The target is the bacterial ribonuclease VapC.

Target sequence: MAAIYLDSSAIVKLAVREPESDALRRYLRTRRPRVSSALARTEVMRALLHQGEPARKAGRRVLANLDLLRVDNRVLDLAGGLLPFELRTLDAIHLATAQRLGVDLGRLCTYDERMRDAAEALGLVVIAPC

Starting nanobody, numbered sequentially along its chain: EVQLVESGGRLVRTGGSLRLSCAASGFSDNLDKMGWFRQAPGKEREVVAAIFRDVDYTWHADFVKGRFTISRDNAKNTVYLQMNSLKPEDTAVYYCAALEVDGENPRDVSLYWGQGTQVTVSS

Here is the predicted structure of the unmutated complex.
Amino acid sequence: MAAIYLDSSAIVKLAVREPESDALRRYLRTRRPRVSSALARTEVMRALLHQGEPARKAGRRVLANLDLLRVDNRVLDLAGGLLPFELRTLDAIHLATAQRLGVDLGRLCTYDERMRDAAEALGLVVIAPC
Amino acid sequence: EVQLVESGGRLVRTGGSLRLSCAASGFSDNLDKMGWFRQAPGKEREVVAAIFRDVDYTWHADFVKGRFTISRDNAKNTVYLQMNSLKPEDTAVYYCAALEVDGENPRDVSLYWGQGTQVTVSS
């Protein structure tokens, strides 16, 4: 079964309503497993920090329904070398985590243009339902 | 505004050691990472080592692992590259680089470069 990897930009759209949220929810309705990095616990909650407790509660619920992969030294070593250098550190960790799934990875879901371009250069299939 | 000034490059003999410094000013809390690159004559610029704000981890390219060490002194706003067991193949201009994340638009980044410092390793 091919996993769908969600970065933090995608996870936030599941927690709060944004223009792409309905399309993303429809796309994910029948897709399993749903995977991300353990970093998403921090990134998503910080992204929702200004939006009040209902949004933060929704964020925790969305995260609880994902398989969150550990950030270990192998992921960090891969991420540290990913090009281009303009790829932000936390985005590189997401991409490295997705890459580590190998043949188990189906698609990477991101709404970040730099992450999309880097992932496509590595040959990954990228989606952003809208 | 971020400014990066490298120093410490010079002529050294094979097997020698050298420490490069990158003095940084104008840093905000939005710095994502810093790194060292090098460019040898006739070759493309390549990343040598990187140090990150958001993780306690340093990354080194395979061709320098065990010989070079990136480090940071936050009190002096300075990043270092300690270069040991130098080889003629390490001859290059070494550049410091910094990636800053825009404070208003966190998906926007700016890459800053120093002017470079020449390292020459003789036989």

All structures and binding effects described here are computed, not measured.

The first mutant is K33V/V109A. Binder K33 lies against target F85 and hydrogen-bonds to the backbone of F85 and L87, while binder V109 rests on target R88. Is this mutant predicted to outperform the starting design?

Prediction: No, it falls far short. No reliable bound structure emerges, perhaps because valine cannot make lysine's side-chain hydrogen bonds, though either swap could be responsible.

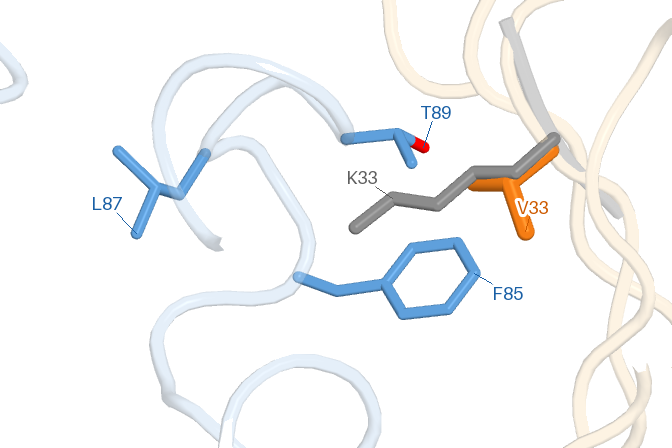
K33V is overlaid on the earlier pose near target F85, L87 and T89, with the old side chain gray, the new one orange and the target blue. Throughout, dashed lines are the polar contacts of just the one model drawn; the description keeps to bonds found in a majority of the models.

K33S/A50F replaces the same lysine along with binder A50, which grazes target F85. Does it cost us any predicted binding?

Prediction: Yes, a great deal. The binder's placement is again uncertain. Serine may be too short to reach the target backbone, and phenylalanine may crowd the site.

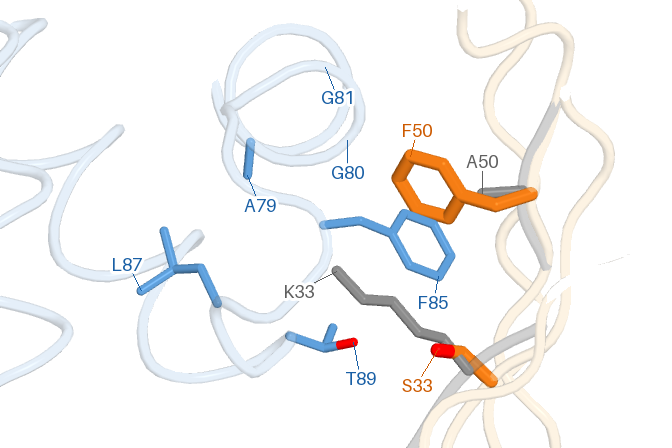
K33S/A50F is overlaid on the earlier pose near target G80, G81, F85 and L87.

In L31I/Y57F, binder L31 has no lasting contact, while Y57 lies against target L76 and D77 and hydrogen-bonds to D77. Is less affinity expected than for the running best?

Prediction: No, it holds more and becomes the running best. F57 keeps both neighbors without the hydrogen bond, and binder F52 gains contact with target G80. The ring seems sufficient against this helix, though the credit cannot be divided between the swaps.

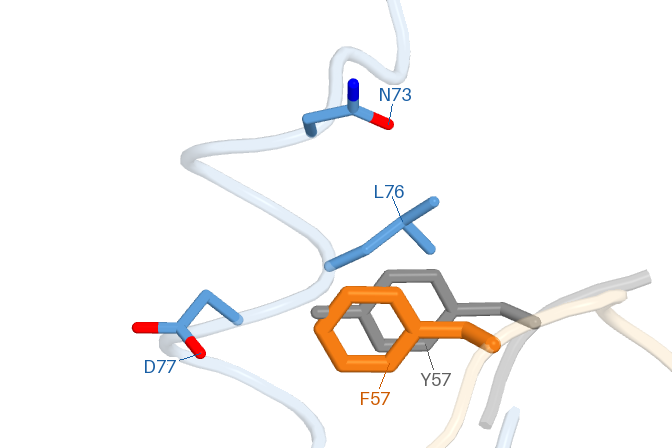
Y57F is shown with target N73, L76 and D77.

F52L/S110T changes binder F52, which touches target G80 and T89, and S110, which has no stable contact. What verdict describes the modelled effect on binding?

Prediction: Improvement. Both swaps carry forward. L52 keeps the same partners, T110 stays unengaged, and binder A50 settles against target F85. The smaller leucine may allow a closer fit.

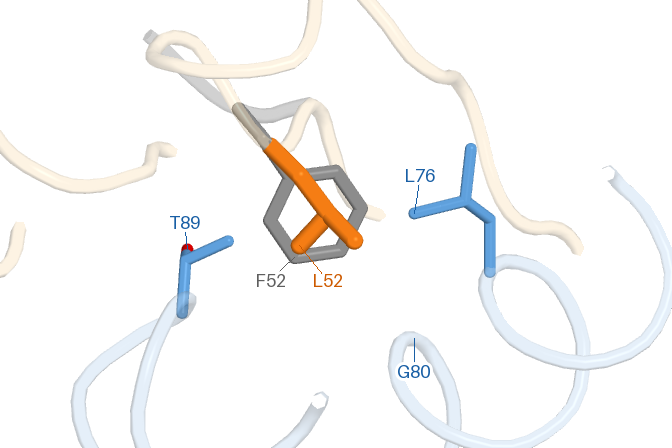
F52L is shown with target L76, G80 and T89.

S28I/F57Y changes binder S28, which makes no regular contact, and restores tyrosine where F57 meets target L76 and D77. Is it predicted to outperform the running best?

Prediction: No, it does far worse, with no dependable bound structure. The starting design accommodates Y57, so the hydroxyl alone is an unconvincing explanation, and S28I may contribute.

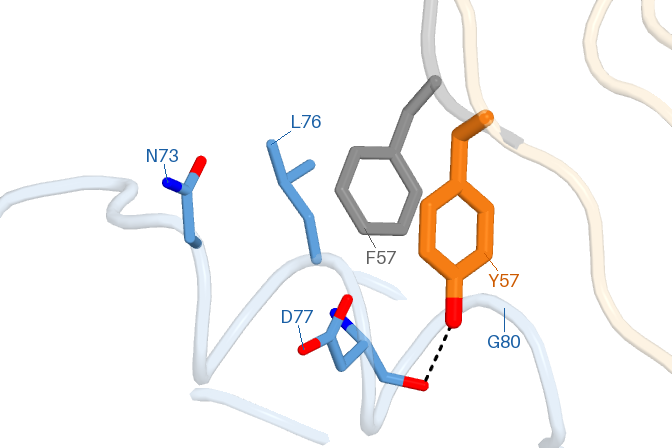
F57Y is shown with target N73, L76, D77 and G80.

E100V/D102G removes two acidic side chains from the binder's CDR3 loop, neither consistently touching the target. Is there a cost in computed binding?

Prediction: Yes, a large one, and the binder cannot be placed reliably. Contacts do not explain this, but the loop's shape or charge may matter.

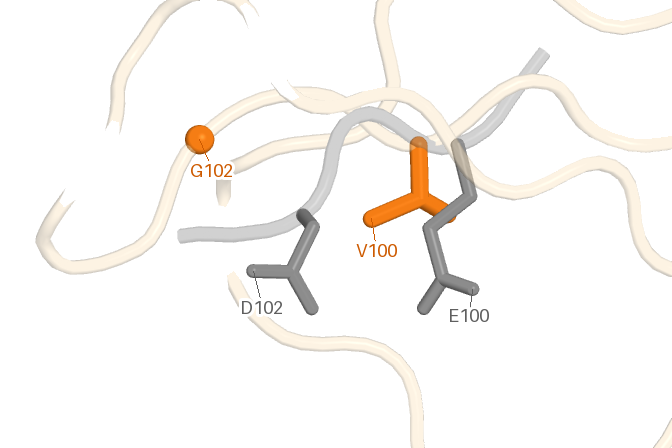
E100V/D102G is shown with no target residue near enough to draw.

In N30G/M34I, binder N30 has no persistent partner and M34 only brushes target F85. Is the mutant expected to retain less affinity?

Prediction: No, it retains about the same, and the running best stays. G30 remains unengaged and I34 still brushes F85, while binder V47 gains contact with it. These marginal positions appear to tolerate the swaps.

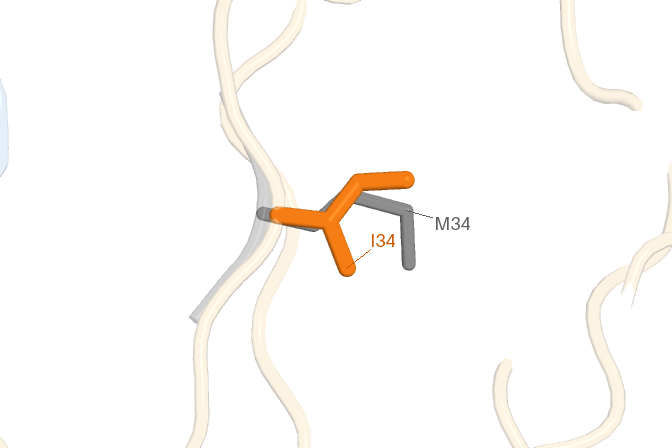
M34I is shown with no target residue near enough to draw.

D32T/K33H alters the backbone-binding lysine and binder D32, which touches target R88 and hydrogen-bonds to the side chain and backbone of T89. What happens to predicted binding?

Prediction: Decline. It is steep, and no trustworthy complex results. The swaps plausibly disrupt neighboring hydrogen bonds that position the binder.

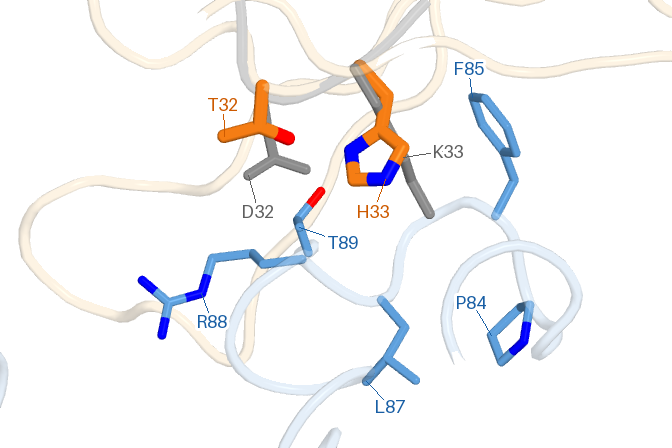
D32T/K33H is overlaid on the earlier pose near target F85, L87, R88 and T89.

R53V/D54L makes two charged binder residues hydrophobic, neither having a steady hold on the target. Does it beat the running best in modelled binding?

Prediction: Yes, and both swaps are kept. V53 stays unengaged, L54 lightly touches target L90, and binder R107 no longer sits close to the like-charged target R88. Reduced repulsion may help, since the new contact is slight.

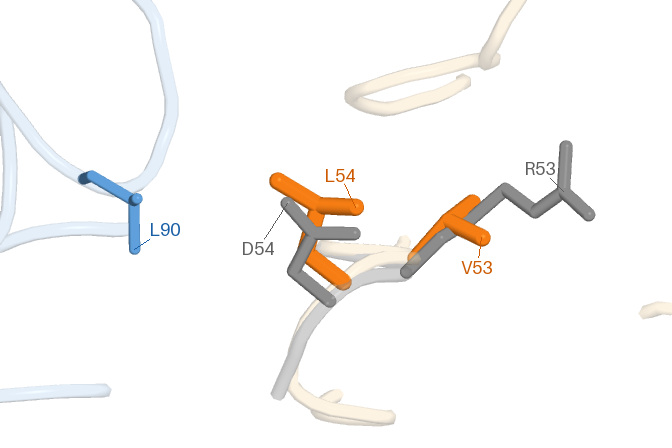
R53V/D54L is shown with target L90.

L54I/W59Q changes that new leucine and binder W59, which covers target D77, G80 and G81 and hydrogen-bonds to the D77 backbone. Does it cost any predicted binding?

Prediction: Yes, it binds less well. I54 rests against target T89 and L90, but Q59 lacks the hydrogen bond and the G81 contact, and binder A50 loses its fit against target F85. A broad ring probably suits the flat helix surface that glycines leave.

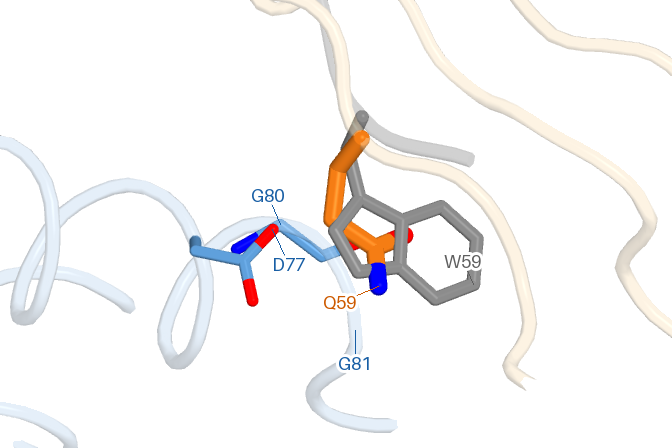
W59Q is shown with target D77, G80 and G81.

K33W/R107E replaces the lysine holding target F85 and L87, and reverses the charge of binder R107, which forms a salt bridge with target D112. Is less affinity expected?

Prediction: Yes, it retains less. W33 meets target L83 and still bonds to the L87 backbone, but the binder gives up F85 contacts for ones at L83 and P84. E107 merely skims target R88 and R114. Both the shifted grip and the missing salt bridge could contribute.

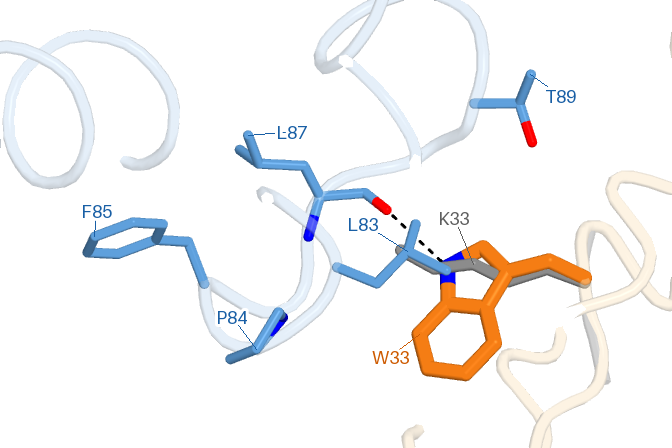
K33W is shown with target L83, P84, F85 and L87.

G35Y/V101W enlarges binder G35, which just reaches target F85, and V101, which leans on target R88. Which word sums up the computed binding effect?

Prediction: Decline. The loss is large. Y35 contacts F85 and bonds to its backbone, but binder K33 loses those same interactions, suggesting competition. W101 has no stable contact, and binder R107 nears target R88 again. A new salt bridge from binder D108 to target R114 does not compensate.

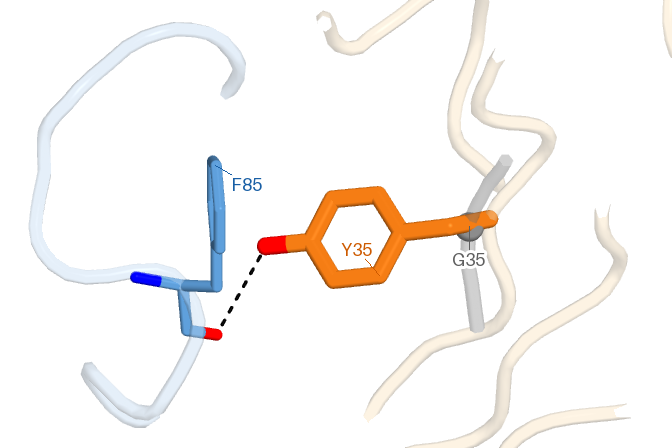
G35Y is shown with target F85.

K33V/V55Y pairs removal of the backbone-binding lysine with a swap at binder V55, which grazes target L76, T89 and I93. Is it predicted to outperform the running best?

Prediction: No, it underperforms badly. Y55 nestles against all three residues and target V71. However, V33 touches target F85 without either hydrogen bond, and binder D32 loses contact with target R88. Extra hydrophobic contact apparently cannot replace the lysine's bonds.

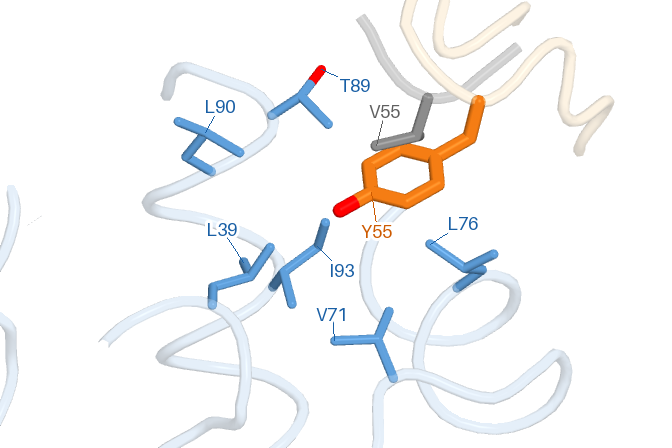
V55Y is shown with target V71, L76, T89 and I93.

D32E/F57P lengthens the binder aspartate bonded to target T89 and removes the ring lying along target N73, L76 and D77. Does modelled binding suffer?

Prediction: Yes, severely, leaving no reliable bound arrangement. Glutamate may overshoot T89, while proline may distort the binder's backbone.

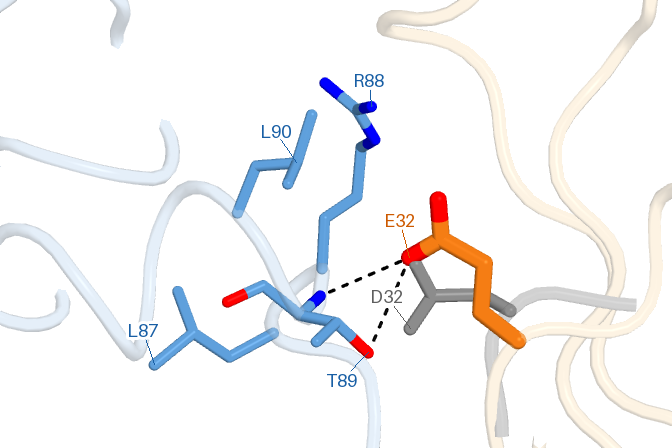
D32E is shown with target L87, R88, T89 and L90.

In L52V/V109D, binder L52 touches target G80 and T89, and V109 rests on target R88. Is this mutant expected to retain less affinity?

Prediction: Yes, far less. D109 forms a salt bridge with R88, and binder P106 reaches target R114, but V52 no longer reaches G80. Binder D32, A50 and W59 also lose contacts. The new charge pair seems not to repay the looser fit.

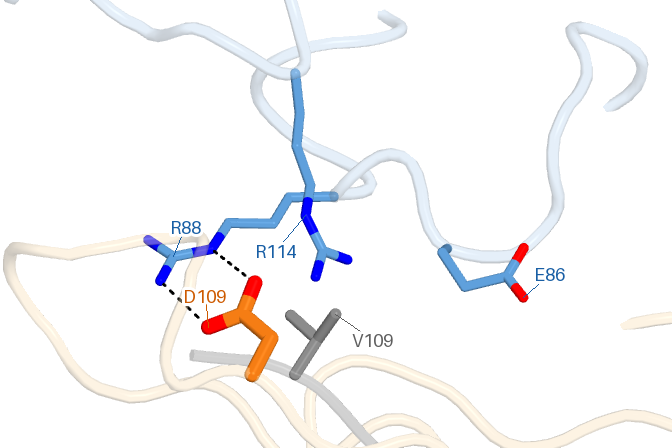
V109D is shown with target E86, R88 and R114.

The overall best is L31I/F52L/R53V/D54L/Y57F/S110T, which has a confidently modelled interface and is predicted to bind far better than the start.

Final sequence: EVQLVESGGRLVRTGGSLRLSCAASGFSDNIDKMGWFRQAPGKEREVVAAILVLVDFTWHADFVKGRFTISRDNAKNTVYLQMNSLKPEDTAVYYCAALEVDGENPRDVTLYWGQGTQVTVSS

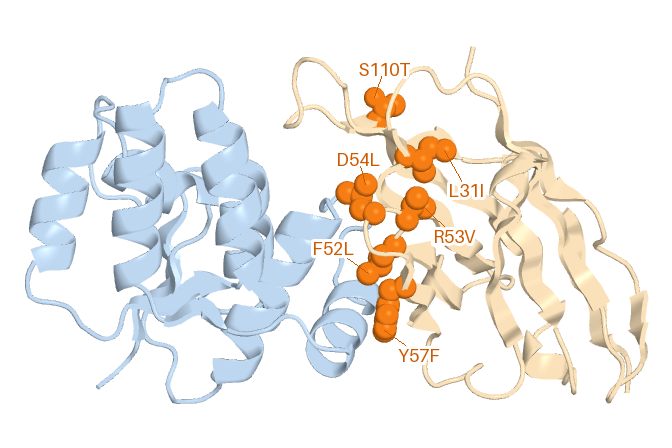
The final complex shows the target in pale blue and the binder in pale orange, with side chains that differ from the start as orange spheres.

The predictions favor a binder that grips target F85 through T89 with precise hydrogen bonds, from aspartate at binder position 32 and lysine at 33. Around these, binder F37, A50, L99 and L111 supply hydrophobic contact with target F85 and E86. Binder V101 and V109 lie against target R88, which also bonds to the backbone of binder P106, and binder R107 pairs with target D112. Along the target helix from N73 to G81, the favored binder side chains are leucine at 52, phenylalanine at 57 and tryptophan at 59. Hydrophobic residues are preferred to the original charged pair at 53 and 54.

Because the swaps come in pairs, each single-position preference is an inference. Within that limit, the predictions argue against replacing binder D32 or K33, crowding target F85 with large rings at binder 35 or 50, stripping the CDR3 acids at 100 and 102, or trading established contacts for new ones.